# Abitram minibinder: changes at the interface

A glutamate stands out on this face of the target: an acidic side chain on a β-strand, among isoleucines, leucines and valines. A binder here has to cover a greasy surface and still give that charge a partner. The target is Protein Abitram from Aspidochirotida, and the binder is a 71-residue helical minibinder. All the structures are models, and every effect on binding is a computed judgement, drawn from how a structure prediction model scored the interface; nothing was measured.

Target sequence: MADLNERDSSEEHKLFIDKYFEQSFKTVSTKEPASEFEDYCVLKHSNKVCVLTLAPGHSLLTSNKQITLVDFQITPTTNRMDNKVVGKSKKGAQWLANLSPICRVKCSDNSEYTIRSCIQGKLIEVNERLSTHPSLITEKPFTEGYIAIILPKLKKWDNEMLTLISKAEYFKVLEERKNLNLEDT

Starting binder sequence: QDDEEAEKFFERIKKEIEENKEMPDFFQYLLFYAGFKAFLEENEGKMSDSIRKKFSKYLKELKKKYQKKSQ

The predicted pose of the binder on its target:
């Protein structure tokens, strides 16, 4: 049974992430009760792109749920998998606002999670392998189970950095969550 | 000009991948793919067919490499 520390468990992968990406985190809660958490990690590369992943404290990762579907058809008219023409075309990527839905994740226990962008920018691509191999999102969340590649708009990035927290701050949040239940007794 | 800028951009990423022999194959693919797609989106897809084919071929090689090992 995998745990948080084993979802991208290769020490080699963790070292490469730390070396090549600036890591930032966002904690979001749109569900009731507040005991469910919708944490995201943003991996920013010097090439300007960001990779959006689940963060270790996301309830999908902490609950060991079996994933049955990752669905990028977020409305009847919007599918995040719609191909952005690469090359000479002037077609643009879909634009993501703060908390724009990217996909829905369904679990075998009938729970459902909406995965949302925590940054504004152009959607470069979603991870289409999740539609055929949905378990990747929890088995390899920081590598082959990544959610999306986003090109942030730099002016908006400064405002979004105000809403993101560092890796050290995020792990303090995780420790506070562990202690909360003990304090209630 | 646009081709020269694209060539410099992609050759820099390719050099980084090749000089880092310890980089896992999946990250080689992801790093190049993300840069390639971001460059195309920022330039509204303006890239000569020659440059696009060159780097698309390299991208396919990287994808094949990481998928072969994951089998």
């Amino acid at each position: 049974m995998a745990d948080l520390n084993e979802r991208d468990s290769s020490e080699e992968h963790k070292l490469f992430i730390d070396k090549y990406f600036e890591q930032s985190f966002k904690t979001v809660s749109t569900k009731e009760p507040a005991s469910e958490f919708e944490d995201y990690c943003v991996l920013k590369h010097s090439n300007k792109v960001c990779v959006l992943t689940l963060a270790p404290g996301h309830s999908l990762l902490t609950s060991n749920k079996q994933i049955t579907l990752v669905d990028f058809q977020i409305t009847p008219t919007t599918n995040r998998m719609d191909n952005k023409v690469v090359g000479k075309s002037k077609k643009g990527a879909q634009w993501l606002a703060n908390l724009s839905p990217i996909c829905r994740v369904k679990c075998s226990d009938n729970s459902e999670y909406t995965i949302r962008s925590c940054i504004q920018g152009k959607l470069i691509e979603v991870n289409e392998r999740l539609s055929t191999h949905p378990s990747l999102i929890t088995e390899k969340p920081f590598t082959e189970g990544y959610i999306a590649i986003i090109l942030p708009k730099l002016k908006k990035w400064d405002n979004e950095m105000l809403t993101l927290i560092s890796k050290a701050e995020y792990f303090k949040v995780l420790e506070e969550r562990k202690n909360l239940n003990l304090e209630d007794t | 000009q646009d081709d020269e800028e694209a060539e410099k951009f992609f050759e820099r990423i390719k050099k980084e991948i090749e000089e880092n022999k310890e980089m896992p194959d999946f990250f080689q693919y992801l790093l190049f793919y993300a840069g390639f797609k971001a460059f195309l989106e920022e330039n509204e897809g303006k890239m000569s067919d020659s440059i696009r084919k060159k780097f698309s071929k390299y991208l396919k090689e990287l994808k094949k490499k990481y998928q072969k090992k994951s089998q």

The glutamate is target Glu125. In the starting model, binder Tyr33 hydrogen-bonded to it from helix 2, the binder's main contact helix. At one end of the site, binder Met23, Pro24 and Phe27 packed around target Phe16. Further along, binder Leu30 lay against target Val51 and Ile149, and Leu31 against His45. Each mutant below was compared with the working design of the moment, which at first was this starting binder.

## p.Tyr29Trp

This mutant was predicted to bind better, and it became the working design. Binder Tyr29, on helix 2, had no lasting contact with the target. Trp29 packed against target Tyr146 and Ile149, while the binder as a whole settled into a somewhat different position. Binder Leu31 reached Tyr20 and Ser70 hydrogen-bonded to Glu144, but the Glu42 salt bridge with Lys48 was lost. The larger aromatic surface of tryptophan probably suited the Tyr146 and Ile149 patch.

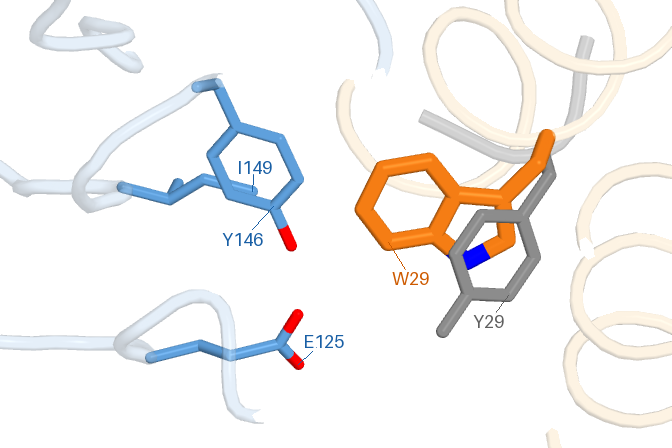
Close-up of p.Tyr29Trp, with the old side chain in gray, the new one in orange and target residues Glu125, Tyr146 and Ile149 in blue. Dashes in these pictures mark polar contacts in a single prediction; a bond that most other predictions lack is treated as absent in the text.

## p.Leu30Ile

Made alone, this change was predicted to bind worse, so Leu30 stayed. Leu30 had packed against target Phe21 and Val51 from the middle of helix 2. Ile30 kept Phe21 but exchanged Val51 for Tyr146. The binder moved, and contacts from Leu31 to Tyr20, Tyr33 to Ile124 and Ala38 to Asn47 disappeared. Since both side chains are greasy and equal in size, the likelier cause is their difference in shape, felt through the shifted position.

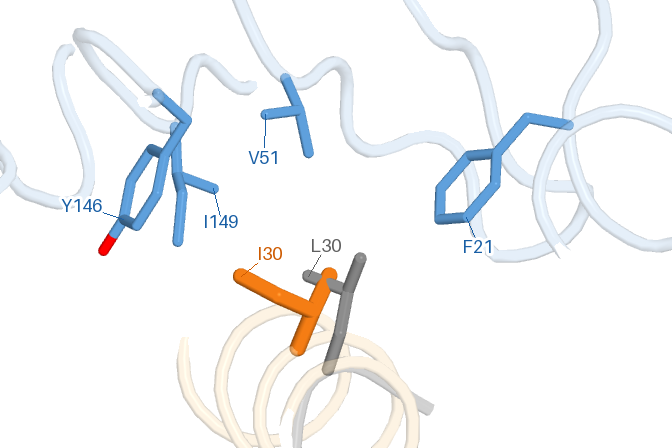
Close-up of p.Leu30Ile, with target residues Phe21, Val51, Tyr146 and Ile149.

## p.Leu30Ile + p.Glu41Ile + p.Ser70Leu

With all three changes together, the mutant was predicted to bind far better, and all three were carried forward. Ile30 now touched target Phe21, Val51 and Ile149. Glu41, late in helix 2, had only grazed Leu151; Ile41 packed against Val85 and Ile124. On helix 3, Ser70 had hydrogen-bonded to Arg129 and Glu144, whereas Leu70 kept only a bond from its backbone to Arg129. The binder also shifted, and Trp29 gained a hydrogen bond to Tyr146.

The isoleucine at position 30 had not helped alone, so the gain belongs to the combination. Replacing a charge with a greasy side chain beside Val85 and Ile124 may have contributed, but no mutant tested that change separately.

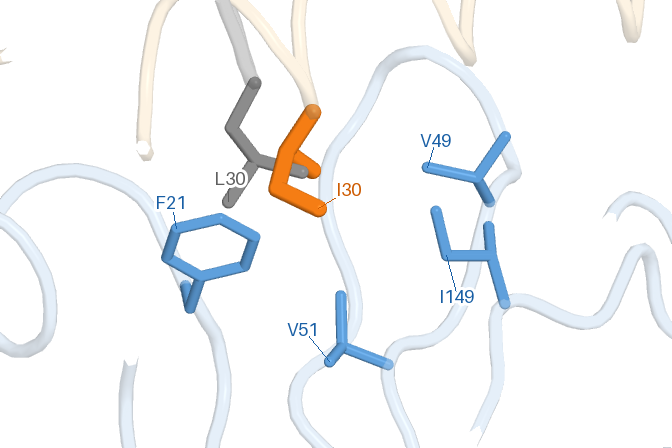
Close-up of p.Leu30Ile in the triple mutant, with target residues Phe21, Val49, Val51 and Ile149.

## p.Phe26Met + p.Trp29Tyr + p.Glu42Tyr

This mutant was predicted to bind far worse, and the working design was kept. Phe26, near the start of helix 2, had packed against target Thr143 and Tyr146; Met26 kept only Tyr146. Tyr29 lost Tyr146 altogether and was left with a marginal contact to Glu125. Tyr42 did gain ground, adding Leu154 and a hydrogen bond to the backbone of Pro152. Meanwhile the binder shifted, and Ile30 came away from Phe21 and Val51. Reduced aromatic contact around Tyr146 is a reasonable suspect, though the three changes cannot be separated.

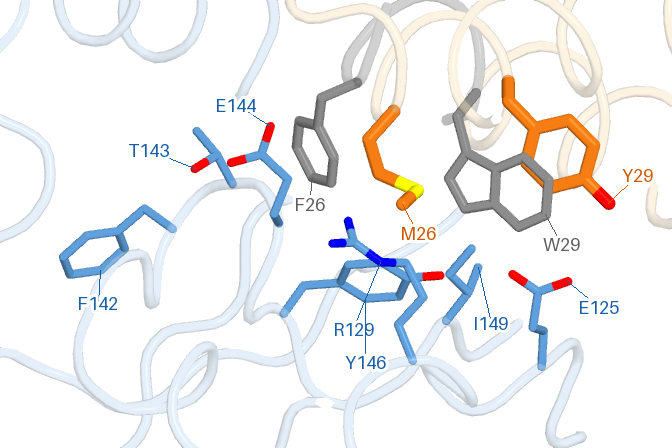
Close-up of p.Phe26Met and p.Trp29Tyr, with target residues Glu125, Arg129, Phe142, Thr143, Glu144, Tyr146 and Ile149.

## p.Met23Tyr + p.Leu31Trp + p.Ser56Met

The prediction here was far worse binding, and none of the changes was kept. Met23, in the loop before helix 2, lost its contact with target Phe16 on becoming tyrosine. Trp31 touched more than Leu31 had: Lys19, Tyr20 and Phe21 as well as His45. Met56, on helix 3, packed against Val86. Yet the binder moved, and Phe27 left both Phe16 and Phe21. The bulk of tryptophan may have forced that move, but the mutant does not isolate it.

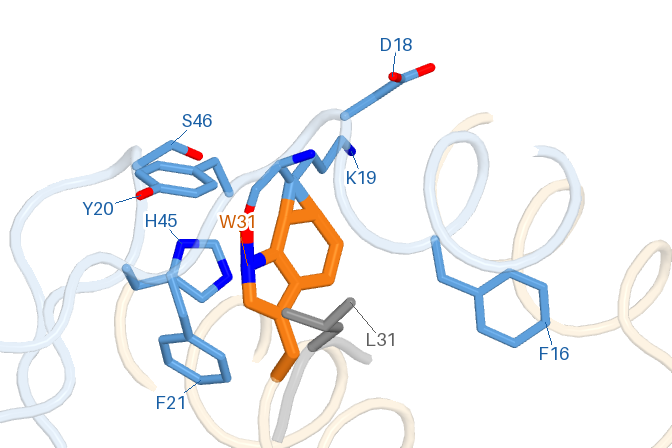
Close-up of p.Leu31Trp, with the old binder laid onto the new pose and target residues Phe16, Asp18, Lys19, Tyr20, Phe21, His45 and Ser46.

## p.Ile30Tyr + p.Ala38Ile + p.Ser56Glu

This mutant too was predicted to bind far worse, and the working design stood. Tyr30 touched the same three target residues as Ile30: Phe21, Val51 and Ile149. Ile38, further along helix 2, kept Leu151 and added Val49. Glu56 lost only the slight contact Ser56 had made with Val86. The contacts do not explain so large a drop, nor do they show which change mattered.

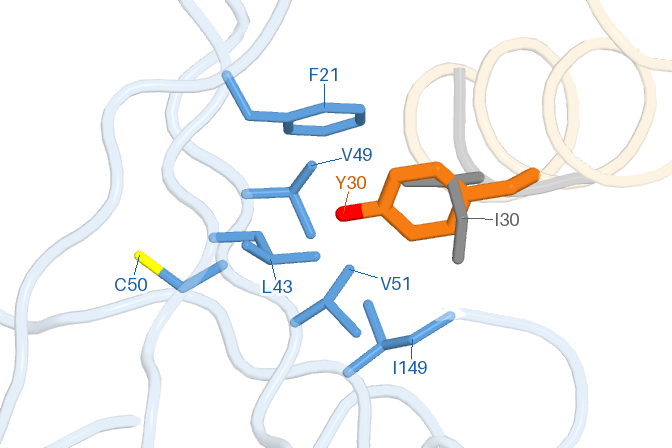
Close-up of p.Ile30Tyr, with target residues Phe21, Leu43, Val49, Cys50, Val51 and Ile149.

## p.Trp29Tyr + p.Ser50Lys + p.Ser56Leu

Predicted binding was about the same, so the working design was not replaced. Tyr29 gave up target Tyr146 but hydrogen-bonded to Glu125. Lys50, on helix 3, touched nothing, as Ser50 had before it. Leu56 packed against Val86 and Gly87. Elsewhere, Tyr33 lost its packing against Glu125 and Lys63 lost its salt bridge to the same residue. The new polar contact of Tyr29 may have offset some of these losses.

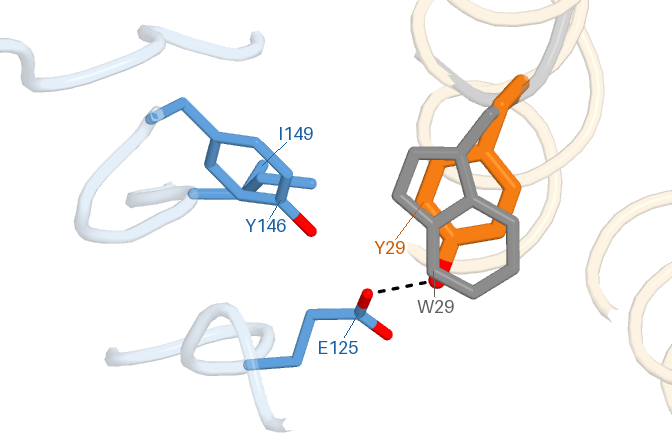
Close-up of p.Trp29Tyr, with target residues Glu125, Tyr146 and Ile149.

## p.Phe26Val + p.Trp29Gln + p.Glu44Gln

This one was predicted to bind worse and was set aside. Val26 and Gln29 both lost all lasting contact with the target, leaving the places where Phe26 and Trp29 had met Tyr146. Gln44, in the loop after helix 2, did better than Glu44, with side-chain hydrogen bonds to the backbone of Val85 and Gly87. Pro24 and Met23 also lost Phe16. Glutamine is polar and lacks tryptophan's aromatic surface, which may be part of the reason.

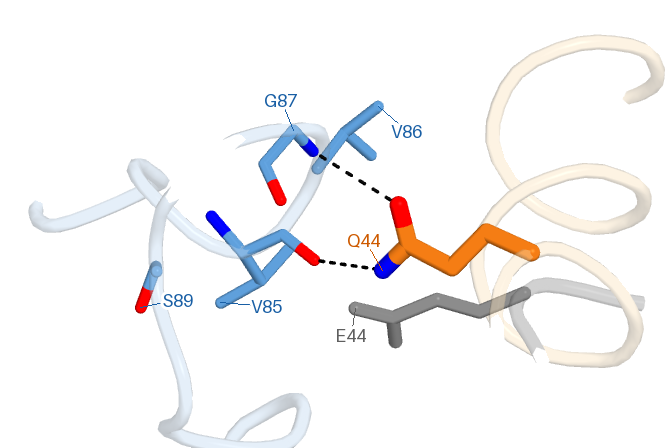
Close-up of p.Glu44Gln, with target residues Val85, Val86, Gly87 and Ser89.

## p.Ser56Leu

Alone, this change was predicted to leave binding about the same, and Ser56 stayed. Ser56 had only brushed target Val86 from helix 3, while Leu56 packed against Val85. Ile41 also picked up Ala93. The added greasy contact was probably too small to matter.

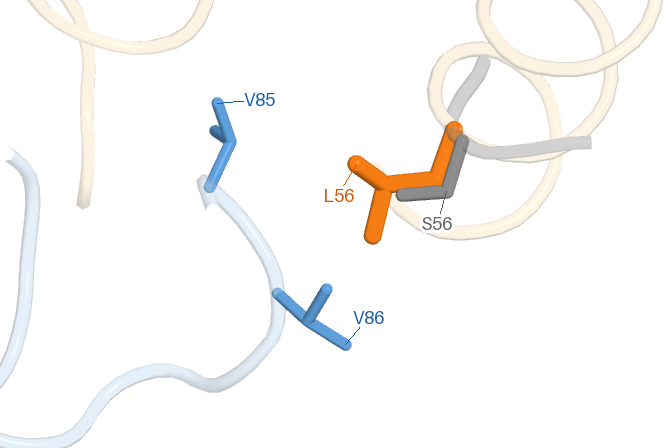
Close-up of p.Ser56Leu, with target residues Val85 and Val86.

## p.Leu70Trp

Here again the prediction was no real difference, and Leu70 was retained. Near the end of helix 3, its backbone had hydrogen-bonded to target Arg129. Trp70 lost that bond but laid its side chain against the same arginine. One contact seems to have made up for the other.

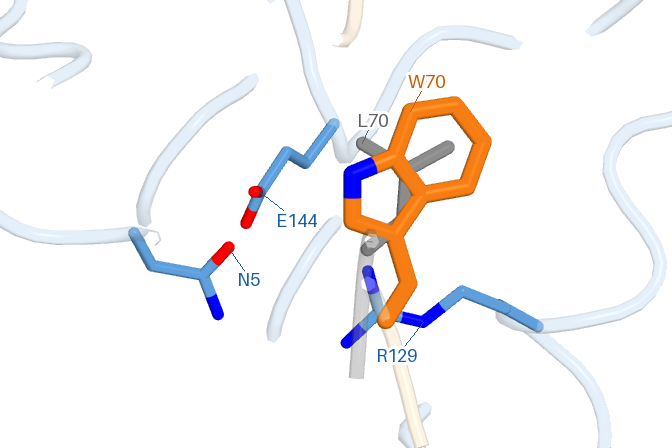
Close-up of p.Leu70Trp, with target residues Asn5, Arg129 and Glu144.

## p.Ala34Asn + p.Leu40Ile + p.Leu70Ser

This mutant was predicted to bind worse, and the working design was unchanged. Ala34 had packed against target Ile149 from helix 2; Asn34 added Ile124 and Glu125. Ile40 gained Val86, and Ser70 kept only a faint contact with Arg129. Around Glu125, however, Tyr33 lost its hydrogen bond and Lys63 its salt bridge. A larger, polar side chain at position 34 may have disturbed those partners, although three changes were made at once.

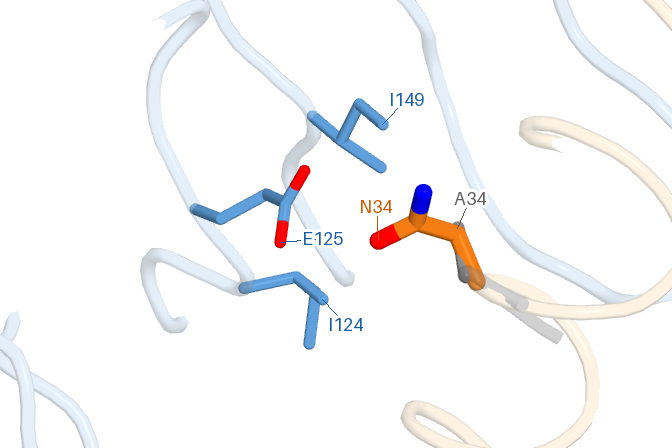
Close-up of p.Ala34Asn, with target residues Ile124, Glu125 and Ile149.

## p.Asp2Leu + p.Phe26Val + p.Ser56Leu

Predicted binding was about the same, and nothing was carried forward. Position 2, on helix 1, touched nothing with either residue. Val26 this time stayed on target Thr143 and Tyr146 and added Glu144, while Leu56 made no more contact than Ser56. The Lys63 salt bridge with Glu125 was lost. Valine, smaller but still greasy, appears able to stand in for Phe26 when it keeps these contacts.

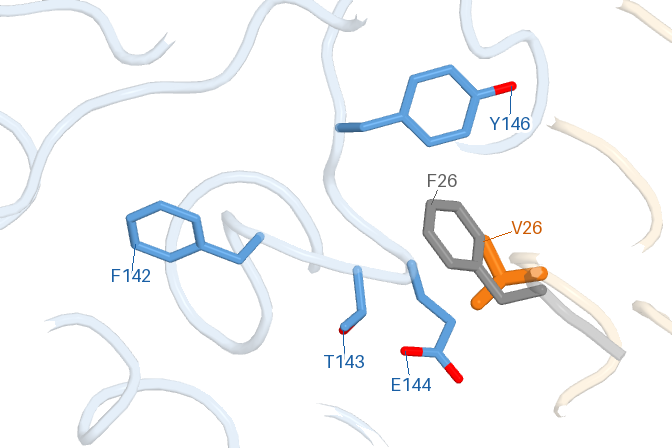
Close-up of p.Phe26Val, with target residues Phe142, Thr143, Glu144 and Tyr146.

## p.Ala34Ser

This single change was predicted to bind worse, so Ala34 remained. Ser34 still packed against target Ile149 and gained a hydrogen bond to Glu125. Trp29 bonded to Glu125 as well, but Tyr33 lost its contacts there and Lys63 its salt bridge. The added polar group probably did not repay the loss of the existing partners, above all the charged one.

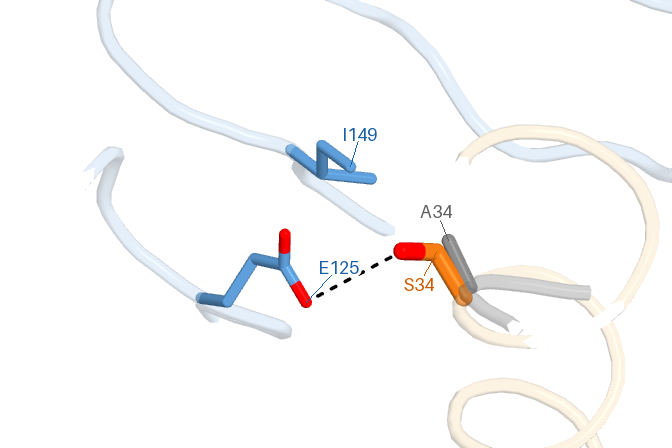
Close-up of p.Ala34Ser, with target residues Glu125 and Ile149.

## p.Ala38Ile

On its own, this change was predicted to bind far worse, and Ala38 was kept. Ala38 had sat against target Leu151; Ile38 touched Asn47 and Val49 instead. The binder shifted, Phe27 lost His13, Ile30 lost Phe21, and Trp29 lost its hydrogen bond to Tyr146. Isoleucine is greasy enough for this surface, so its extra bulk is the likelier problem. The same change was present in the earlier mutant with Tyr30 and may account for much of that drop.

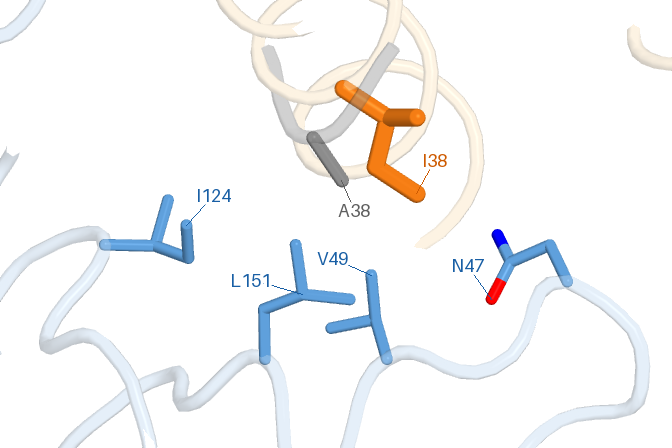
Close-up of p.Ala38Ile, with target residues Asn47, Val49, Ile124 and Leu151.

## p.Pro24Asp + p.Lys37Leu + p.Leu59Lys

This mutant was predicted to bind far worse, and the model could not place the binder reliably, so no new contacts can be described. Before the changes, Pro24 had packed against target Glu12, His13 and Phe16. Lys37 had formed a salt bridge with Glu125 and a hydrogen bond to the backbone of Ile124, and Leu59 had made slight contact with Val86. Leucine cannot pair with the charge of Glu125, which may have contributed.

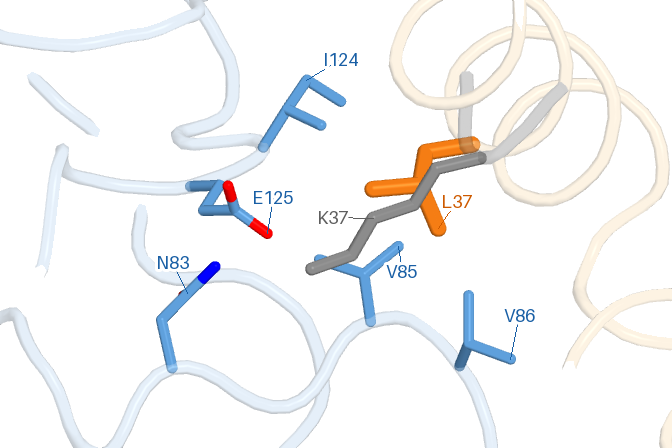
Close-up of p.Lys37Leu, with target residues Asn83, Val85, Val86, Ile124 and Glu125.

## p.Pro24Ser

This change alone was predicted to bind far worse, and Pro24 stayed. Ser24 lost the packing against target Glu12, His13 and Phe16. Trp29 also lost its hydrogen bond to Tyr146, and Lys63 its salt bridge with Glu125. Serine is smaller and more polar than proline, and probably could not fill the same greasy contact.

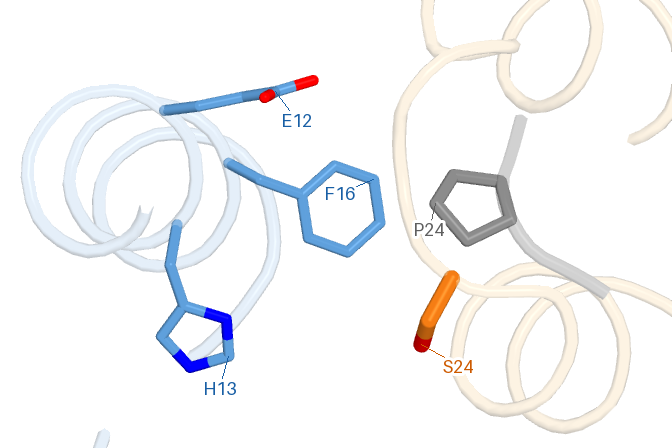
Close-up of p.Pro24Ser, with target residues Glu12, His13 and Phe16.

## p.Phe26Ser + p.Leu31Thr + p.Glu42Asp

Far worse binding was predicted for this mutant, and its changes were dropped. Ser26 was left with a faint contact to target Glu144. Thr31 kept its backbone hydrogen bond to Asn47 but traded His45 for Phe21, and Asp42 still lay against Leu151. The binder moved, and Ile30 lost Phe21. Two greasy side chains had become small and polar, a likely handicap here, though their shares cannot be divided.

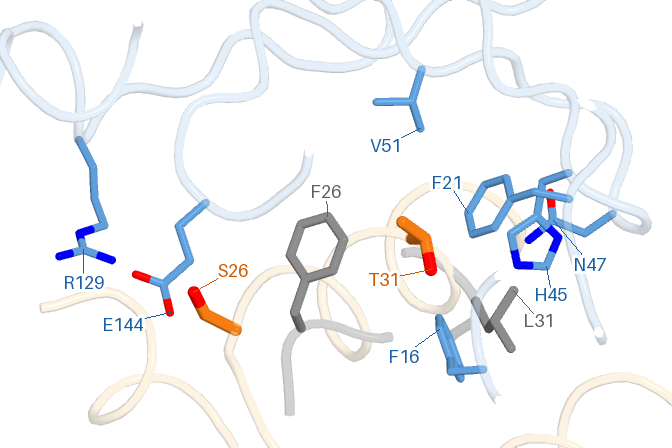
Close-up of p.Leu31Thr and p.Phe26Ser, with target residues Phe16, Phe21, His45, Asn47, Val51, Arg129 and Glu144.

## The best design

The best design overall was the p.Leu30Ile + p.Glu41Ile + p.Ser70Leu mutant, which also carried p.Tyr29Trp. It was predicted to bind far better than the starting binder, with a confidently modelled interface.

Final binder sequence: QDDEEAEKFFERIKKEIEENKEMPDFFQWILFYAGFKAFLIENEGKMSDSIRKKFSKYLKELKKKYQKKLQ

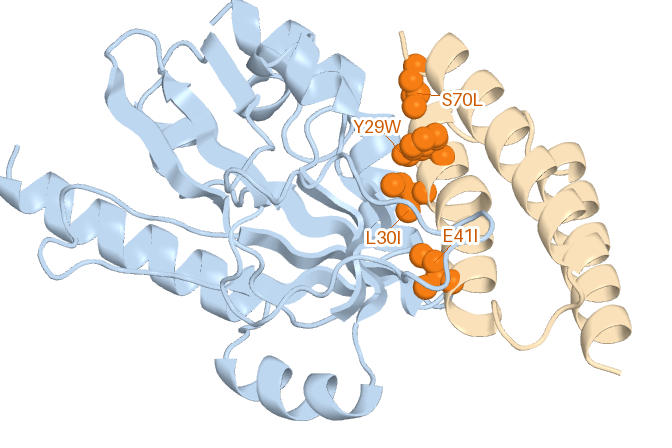
The whole final complex, with the target in pale blue, the binder in pale orange and the side chains that differ from the start as orange spheres.

## What this target wants from a binder

The predictions favor a mostly greasy helix 2 with a few well-placed polar partners. Pro24 has the clearest support at the Phe16 end, since serine alone was costly. Beside it, Phe27 covers His13, Phe16, Ile17 and Phe21, but was never varied. Position 26 seems to want a greasy side chain: valine was tolerated in one combination, though not in another.

Position 29 favors an aromatic residue near Tyr146. Tryptophan improved the starting design, yet tyrosine did about as well in one later combination. Isoleucine at 30 and 41 and leucine at 70 are supported only as a set, and tryptophan at 70 was equally acceptable. Leucine at 31 remains the safer choice, although its replacements were tested only in company.

Positions 34 and 38 favor alanine: even serine was unfavorable at 34, and isoleucine was strongly so at 38. Glu125 is best left to Tyr33, Lys37 and Lys63, with no new polar group crowding in from position 34. Position 56 appears free to vary between serine and leucine. The main things to avoid are bulk at 38, loss of the proline at 24, and polar replacements along the greasy stretch of helix 2.